# Designing a nanobody against a DUF1284 protein

The target is a DUF1284 domain-containing protein from Pseudomonadota: MLNFRPHHFMCTLGFVGEGYSPSFIKNYAEIVDRLTRDENTPVKVNFGTDSICAACPNKLARDLCTSQKVIDPLDQAHANILDLKDGEVLTWKQAKGRIVRKMTFKNFYHACKGCSWKSMGVCEKALRNLKVQSSSR

The starting nanobody, numbered sequentially along its chain, is: QVQLVETGGGLVQAGGSLRLSCATSGFTSSINVMGWYRQAPGKERELVASIGSYGYTYYADSVKGRFTISRDNAKNTISLEMNSLKPDDTAVYYCNIADMFSGRGSNWGQGTQVTVSS

Structure prediction before any mutation:
Amino acid sequence: MLNFRPHHFMCTLGFVGEGYSPSFIKNYAEIVDRLTRDENTPVKVNFGTDSICAACPNKLARDLCTSQKVIDPLDQAHANILDLKDGEVLTWKQAKGRIVRKMTFKNFYHACKGCSWKSMGVCEKALRNLKVQSSSR
Amino acid sequence: QVQLVETGGGLVQAGGSLRLSCATSGFTSSINVMGWYRQAPGKERELVASIGSYGYTYYADSVKGRFTISRDNAKNTISLEMNSLKPDDTAVYYCNIADMFSGRGSNWGQGTQVTVSS
Repeated sequence: MLNFRPHHFMCTLGFVGEGYSPSFIKNYAEIVDRLTRDENTPVKVNFGTDSICAACPNKLARDLCTSQKVIDPLDQAHANILDLKDGEVLTWKQAKGRIVRKMTFKNFYHACKGCSWKSMGVCEKALRNLKVQSSSR
Repeated sequence: QVQLVETGGGLVQAGGSLRLSCATSGFTSSINVMGWYRQAPGKERELVASIGSYGYTYYADSVKGRFTISRDNAKNTISLEMNSLKPDDTAVYYCNIADMFSGRGSNWGQGTQVTVSS
């Protein structure tokens, strides 16, 4: 079963084939393809290193990473906004629906404040696209 | 205004081969999954094979080892090479494209008929 740390739910919508290494990008792309192919794919909430981190060069032992001081506040902010609980299981469709309902552009900016500015524009565009598609149906 | 045009269907004897093609236009998402679906009379449309933007493939168990999906991103086309065809493969074959935001598209083309005689 796939597992995501809280901030990866939003960040996955912004994936554009870039990342820390070729193996990281390949792993992330395979996860994105799986979620895109089947929106009913279950994803477990995990406060730690997750399915995306599995190929990350920054991963440390014991579910830690080299950027832990930056990542922990990011996860806490996303978990609070999206009401994500450790061990909770969502389908990808349910996760997208929760983002549409609970993630405003205002709280998105606050939640991603500690994130790299390089990805902020891509993820904001992804959030906008998701909300537009939801309004159409 | 996504357009999907399937070609390559026809009548073939069991054990034979066919190659389907799908031309796509009007789709703007760079990260997507393209796939082949089939629908036999009185049955639900089913996923046969899919391929993502980075080459990740999926095959239904009923076609593994017999069918091969491939993708040409420069031409926005996908192909399905079908070998060792069986009468049970008889169906209308459709292609489709999905992205992370809208999921699977609801627009379907006319499809291409594949008929496998025993």

All structures and effects on binding here are a model's presumably reasonable estimates, not measurements.

## 1. Position 98

What happens on changing the binder's alanine 98 to arginine, in CDR3?

Prediction: The replacement is severely damaging. Ala98 only grazes target Thr36, and with arginine the binder cannot be placed reliably. This parent may be unable to accommodate the long, charged side chain, and it stays unchanged.

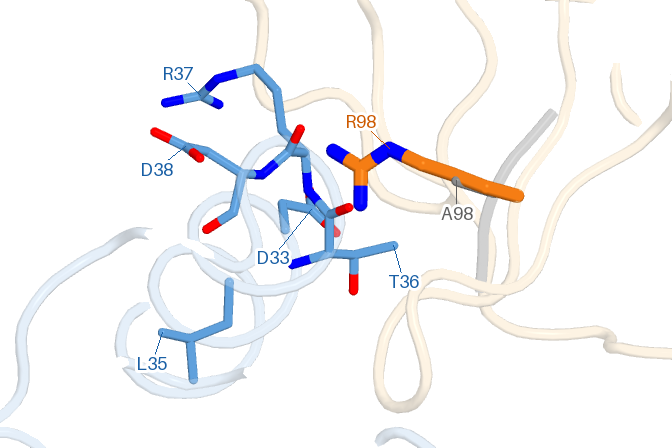
Alanine 98 to arginine is overlaid on the parent's pose, with the old side chain gray, the new one orange, and target residues, including Thr36 and Arg37, blue. Only one of the repeated predictions is pictured each time, with dashes for its possible hydrogen bonds; the text counts only contacts that most of the models share.

## 2. Positions 54 and 98

What if tyrosine 54 to phenylalanine, in CDR2, accompanies alanine 98 to arginine?

Prediction: The pair is also severely damaging. Tyr54 lies against target Phe15, Gly17 and Ala29 and hydrogen-bonds to the Gly17 backbone. Phenylalanine lacks the hydroxyl for that bond, and the variant has no dependable pose. Arginine alone already does such harm, however, so phenylalanine's effect is unknown.

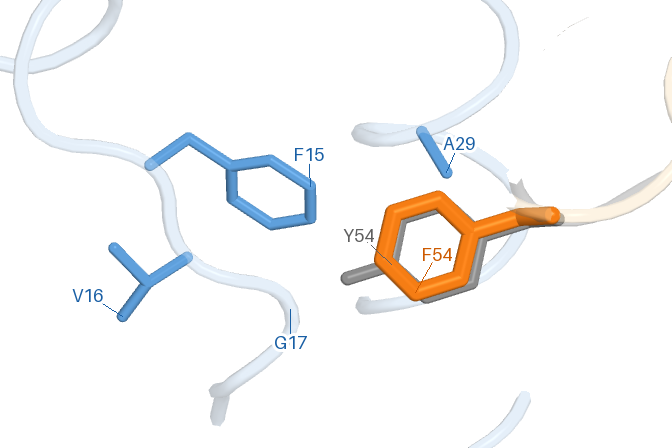
Tyrosine 54 to phenylalanine is overlaid on the parent's pose beside target Phe15, Val16, Gly17 and Ala29.

## 3. Positions 32 and 100

How does the binder respond to asparagine 32 to phenylalanine in CDR1, with methionine 100 to phenylalanine in CDR3?

Prediction: The combination is advantageous and becomes the parent. Phe100 keeps methionine's contacts with target Leu13, Val32, Thr36 and Trp92 and its backbone hydrogen bond to Lys96, while exchanging Leu35 for Thr12. A rigid ring plausibly suits this largely nonpolar pocket. Binder Phe32 brushes target Asp33, as asparagine does, and also Thr36.

Elsewhere, binder Val33 gains target Arg37, and binder Tyr56 leaves target Asp33 for Lys26 and Ala29. Neither replacement can be credited alone.

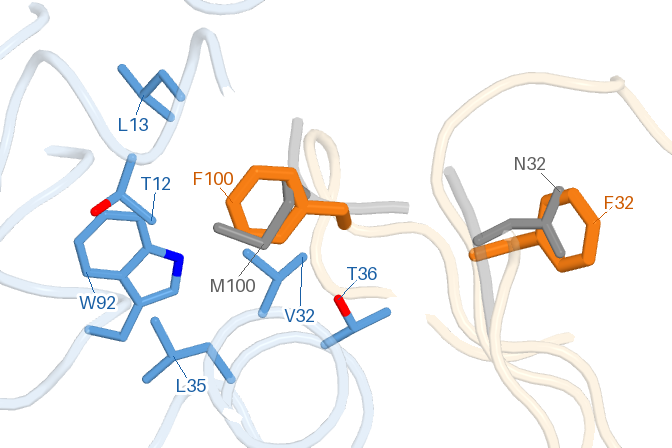
Methionine 100 to phenylalanine and asparagine 32 to phenylalanine appear with target Leu13, Val32, Thr36 and Trp92.

## 4. Positions 56 and 100

What follows from tyrosine 56 to glutamine in CDR2, together with phenylalanine 100 to serine?

Prediction: This is strongly damaging. The parent rests Tyr56 on target Lys26 and Ala29 and seats Phe100 in the pocket, whereas the variant finds no convincing placement. Trading both rings for smaller polar groups probably removes too much packing surface.

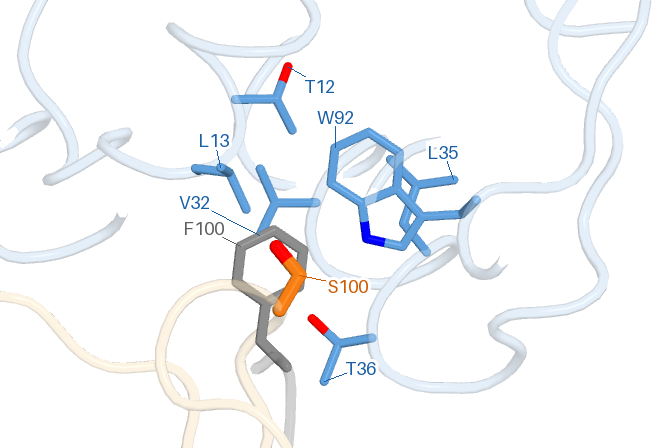
Phenylalanine 100 to serine is shown among target Leu13, Val32, Thr36 and Trp92.

## 5. Position 50

How does serine 50 to asparagine, in CDR2, fare?

Prediction: It is highly damaging. Ser50 hydrogen-bonds to target Arg37, which Asn50 hardly contacts. The pose shifts, and binder Val33 also loses its packing on Arg37. Asparagine is polar too, but its larger amide may not fit the geometry that serves a short hydroxyl.

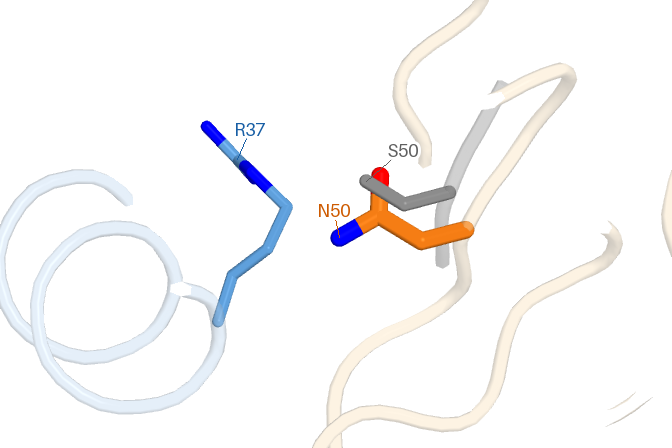
Serine 50 to asparagine appears beside target Arg37.

## 6. Positions 101 and 102

What do phenylalanine 101 to aspartate and serine 102 to threonine do in CDR3?

Prediction: Together they are severely damaging. Phe101 packs against target Leu13, Ala126, Asn129 and Leu130, with a backbone hydrogen bond to Lys96, while Ser102 meets target Gln133. No reliable pose remains. A charge on that mostly nonpolar patch is a likely cause, though threonine may contribute.

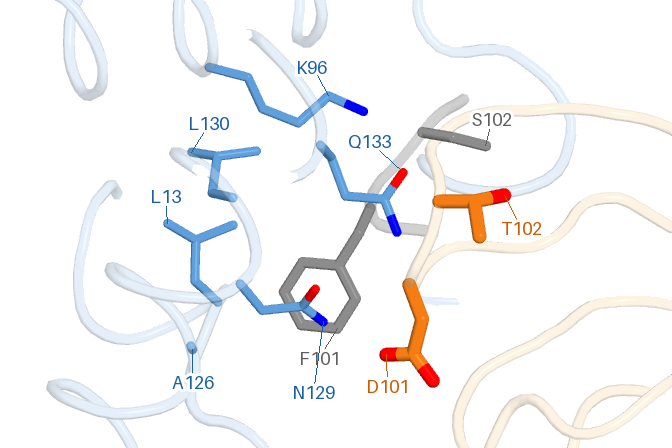
Phenylalanine 101 to aspartate and serine 102 to threonine are overlaid on the parent's pose near target Leu13, Leu130 and Gln133.

## 7. Position 103

What is the effect of glycine 103 to alanine, further along CDR3?

Prediction: The added methyl group is damaging. Gly103 skims target Glu39 and Lys96, while alanine skims only Glu39, and binder Phe101 loses its backbone hydrogen bond to Lys96. Glycine's flexibility may allow the loop shape that this bond needs.

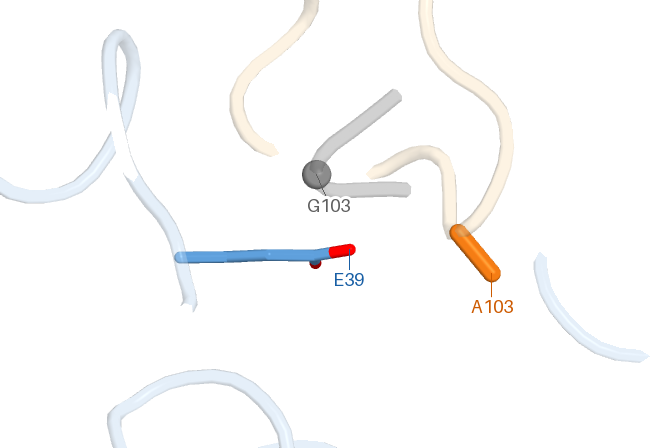
Glycine 103 to alanine is shown near target Glu39, with the parent overlaid on the new pose.

## 8. Position 100

How does the pocket respond to phenylalanine 100 to histidine?

Prediction: Histidine is tolerated, with no real change, so the parent keeps phenylalanine. Nonpolar packing gives way to hydrogen bonds with target Thr36 and the backbones of Thr12 and Leu13, and the bond to Lys96 persists. Binder Ser102 also gains hydrogen bonds to target Gln133. These polar contacts may offset the lost packing.

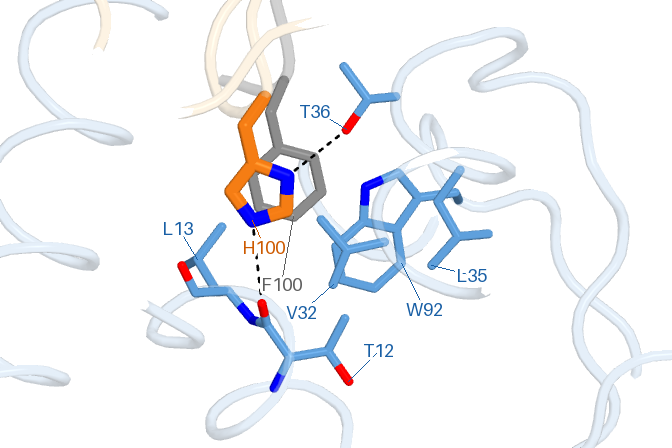
Phenylalanine 100 to histidine appears among target Thr12, Leu13, Thr36 and Trp92.

## 9. Position 56

What about tyrosine 56 to histidine, in CDR2?

Prediction: This replacement is tolerated, roughly matching the parent without displacing it. Tyr56 lies on target Lys26 and Ala29, whereas His56 lies on Glu30 and Asp33 and makes a backbone hydrogen bond to Asp33. The target helix seems to offer a ring two comparable resting places.

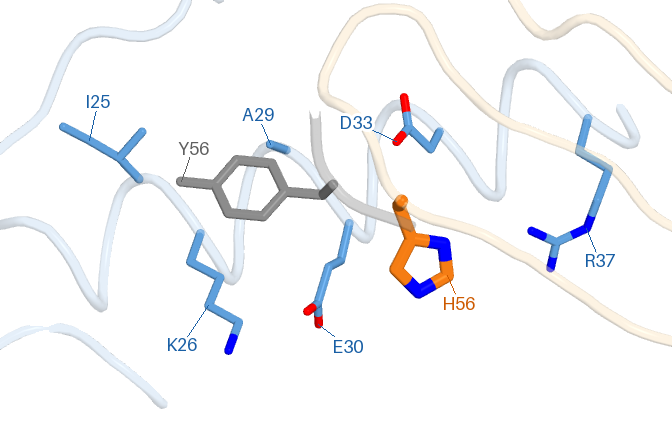
Tyrosine 56 to histidine is shown alongside target Lys26, Ala29, Glu30 and Asp33.

## 10. Position 100

What comes of phenylalanine 100 to tyrosine?

Prediction: The extra hydroxyl is damaging. Tyr100 retains packing on target Leu13, Val32, Thr36 and Trp92 and the bond to Lys96, and it hydrogen-bonds to the Thr12 backbone instead of packing there. The contacts alone do not explain the loss. Since polar histidine is tolerated, tyrosine's greater length may be the difficulty.

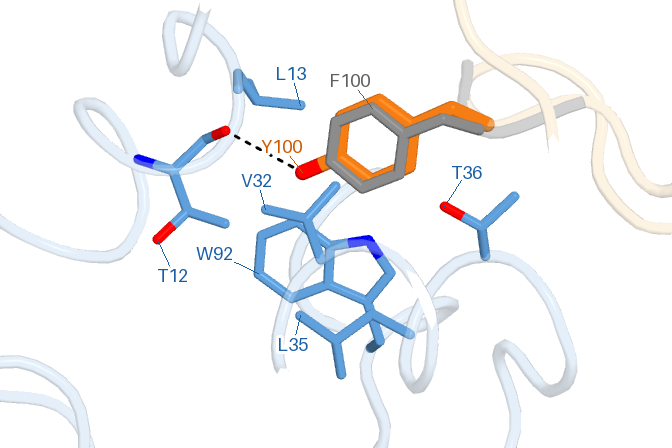
Phenylalanine 100 to tyrosine appears with target Thr12, Leu13, Val32 and Trp92.

## 11. Position 31

Does isoleucine 31 to serine, in CDR1, make a difference?

Prediction: It is tolerated, with about the same result, and is not carried forward. In this parent Ile31 only brushes target Phe15, Val32 and Thr36, and serine brushes Val32 alone. There is probably little packing to lose.

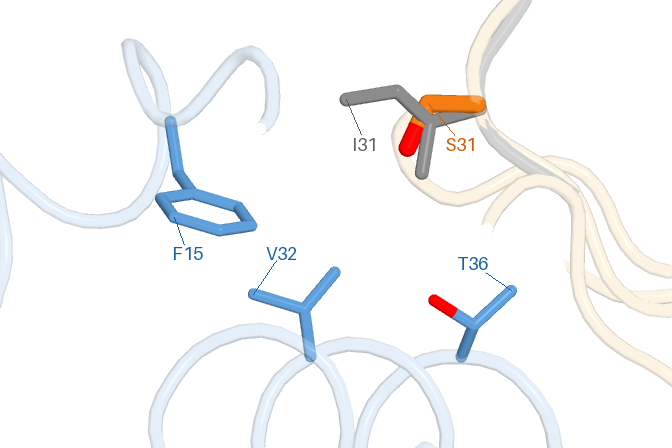
Isoleucine 31 to serine is shown near target Phe15, Val32 and Thr36.

## 12. Positions 50 and 100

What happens when serine 50 to glutamine joins phenylalanine 100 to threonine?

Prediction: The pair is strongly damaging. It alters both the hydrogen-bond partner of target Arg37 and the ring in the pocket, leaving no trustworthy pose. Glutamine may be too long for one site and threonine too small for the other, but their effects cannot be separated.

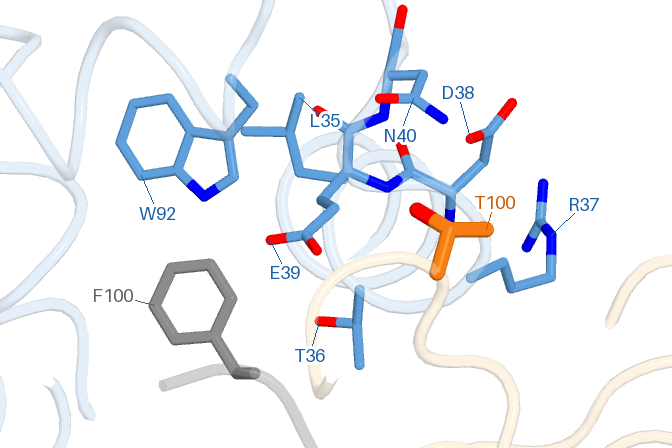
Phenylalanine 100 to threonine is overlaid on the parent's pose with target Leu35, Thr36, Arg37 and Trp92.

## 13. Position 58

How does tyrosine 58 to serine, in CDR2, turn out?

Prediction: Serine is damaging here. Tyr58 packs against target Arg37, which serine scarcely reaches. An aromatic ring offers arginine a broad face to lie on, and losing that face probably explains the decline.

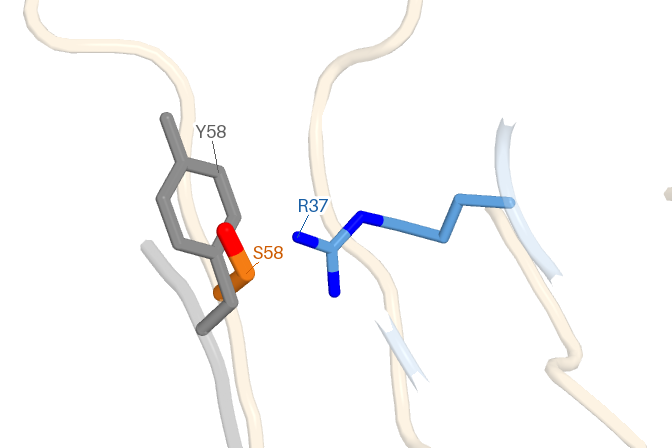
Tyrosine 58 to serine appears next to target Arg37.

## 14. Positions 52 and 54

What results from glycine 52 to glutamine and tyrosine 54 to histidine, both in CDR2?

Prediction: The combination is severely damaging. Gly52 grazes target Asp33, while Tyr54 covers target Phe15, Val16, Gly17 and Ala29 and hydrogen-bonds to the Phe15 and Gly17 backbones. The variant cannot be positioned with confidence. Glutamine might crowd the helix, or histidine might fall short of the loop.

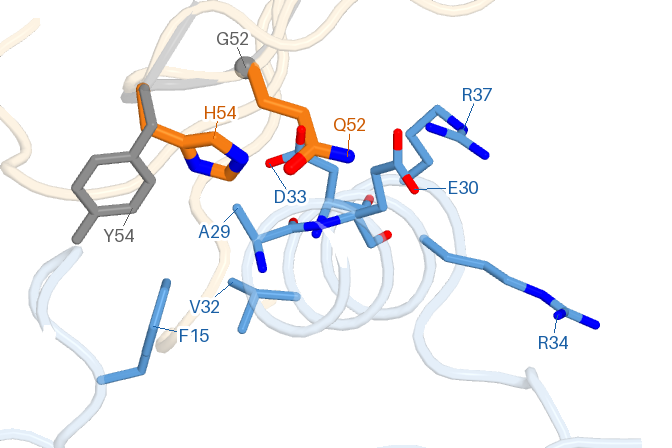
Glycine 52 to glutamine and tyrosine 54 to histidine are overlaid on the parent's pose near target Phe15, Ala29 and Asp33.

## 15. Position 98

What does alanine 98 to arginine do in the current parent?

Prediction: Here it is advantageous, and the variant becomes the parent. Ala98 packs on target Thr36, whereas Arg98 lies along target Arg37 and hydrogen-bonds to its backbone. That bond may outweigh both the like charges and the lost contact between binder framework Leu47 and Arg37.

The same replacement is severely damaging in variant 1. The two variants differ only at binder positions 32 and 100, so one or both phenylalanines apparently let arginine settle.

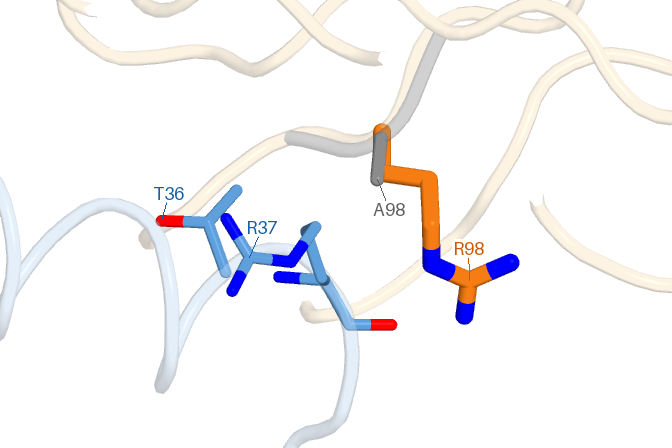
Alanine 98 to arginine is shown with target Thr36 and Arg37.

## 16. Positions 33 and 54

How do valine 33 to glutamine in CDR1 and tyrosine 54 to isoleucine in CDR2 fare?

Prediction: They are highly damaging, and the parent stands. Binder Val33 nestles against target Asp33, Thr36 and Arg37, while Tyr54 packs on the target's Phe15 to Gly17 loop and bonds to the Phe15 backbone. The variant has no credible pose. Glutamine may disturb close packing, and isoleucine lacks tyrosine's ring and hydroxyl, so either could be responsible.

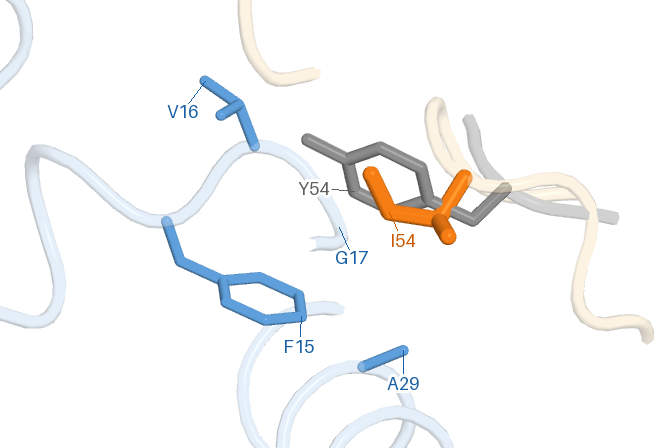
Tyrosine 54 to isoleucine appears beside target Phe15, Val16, Gly17 and Ala29.

## What the target wants

The best design overall is variant 15: QVQLVETGGGLVQAGGSLRLSCATSGFTSSIFVMGWYRQAPGKERELVASIGSYGYTYYADSVKGRFTISRDNAKNTISLEMNSLKPDDTAVYYCNIRDFFSGRGSNWGQGTQVTVSS

It carries forward Phe32, Arg98 and Phe100 and is predicted to be far better than the start, with moderate confidence in its interface.

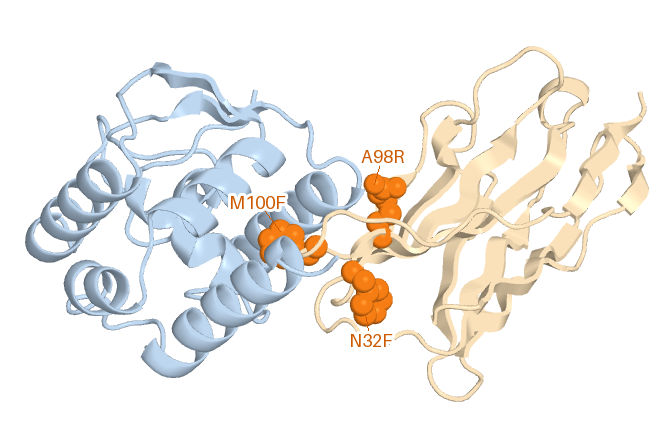
The final complex shows the target in pale blue and the binder in pale orange, with the replaced side chains Phe32, Arg98 and Phe100 as orange spheres.

In CDR3, the predictions favor phenylalanine or histidine at 100 for the pocket around target Leu13 and Trp92, Phe101 on the neighboring nonpolar patch, and glycine at 103. Around target Arg37 they favor the binder's compact Val33, small hydrogen-bonding Ser50 and aromatic Tyr58, plus Arg98 when Phe32 and Phe100 are present. Binder Tyr54 holds the target's Phe15 loop, although it, Val33 and Phe101 are never replaced alone. Binder position 31 accepts serine, and 56 accepts histidine.

The predictions argue against tyrosine at 100, a larger side chain at 50 or 103, and trading interface rings for small polar or charged groups.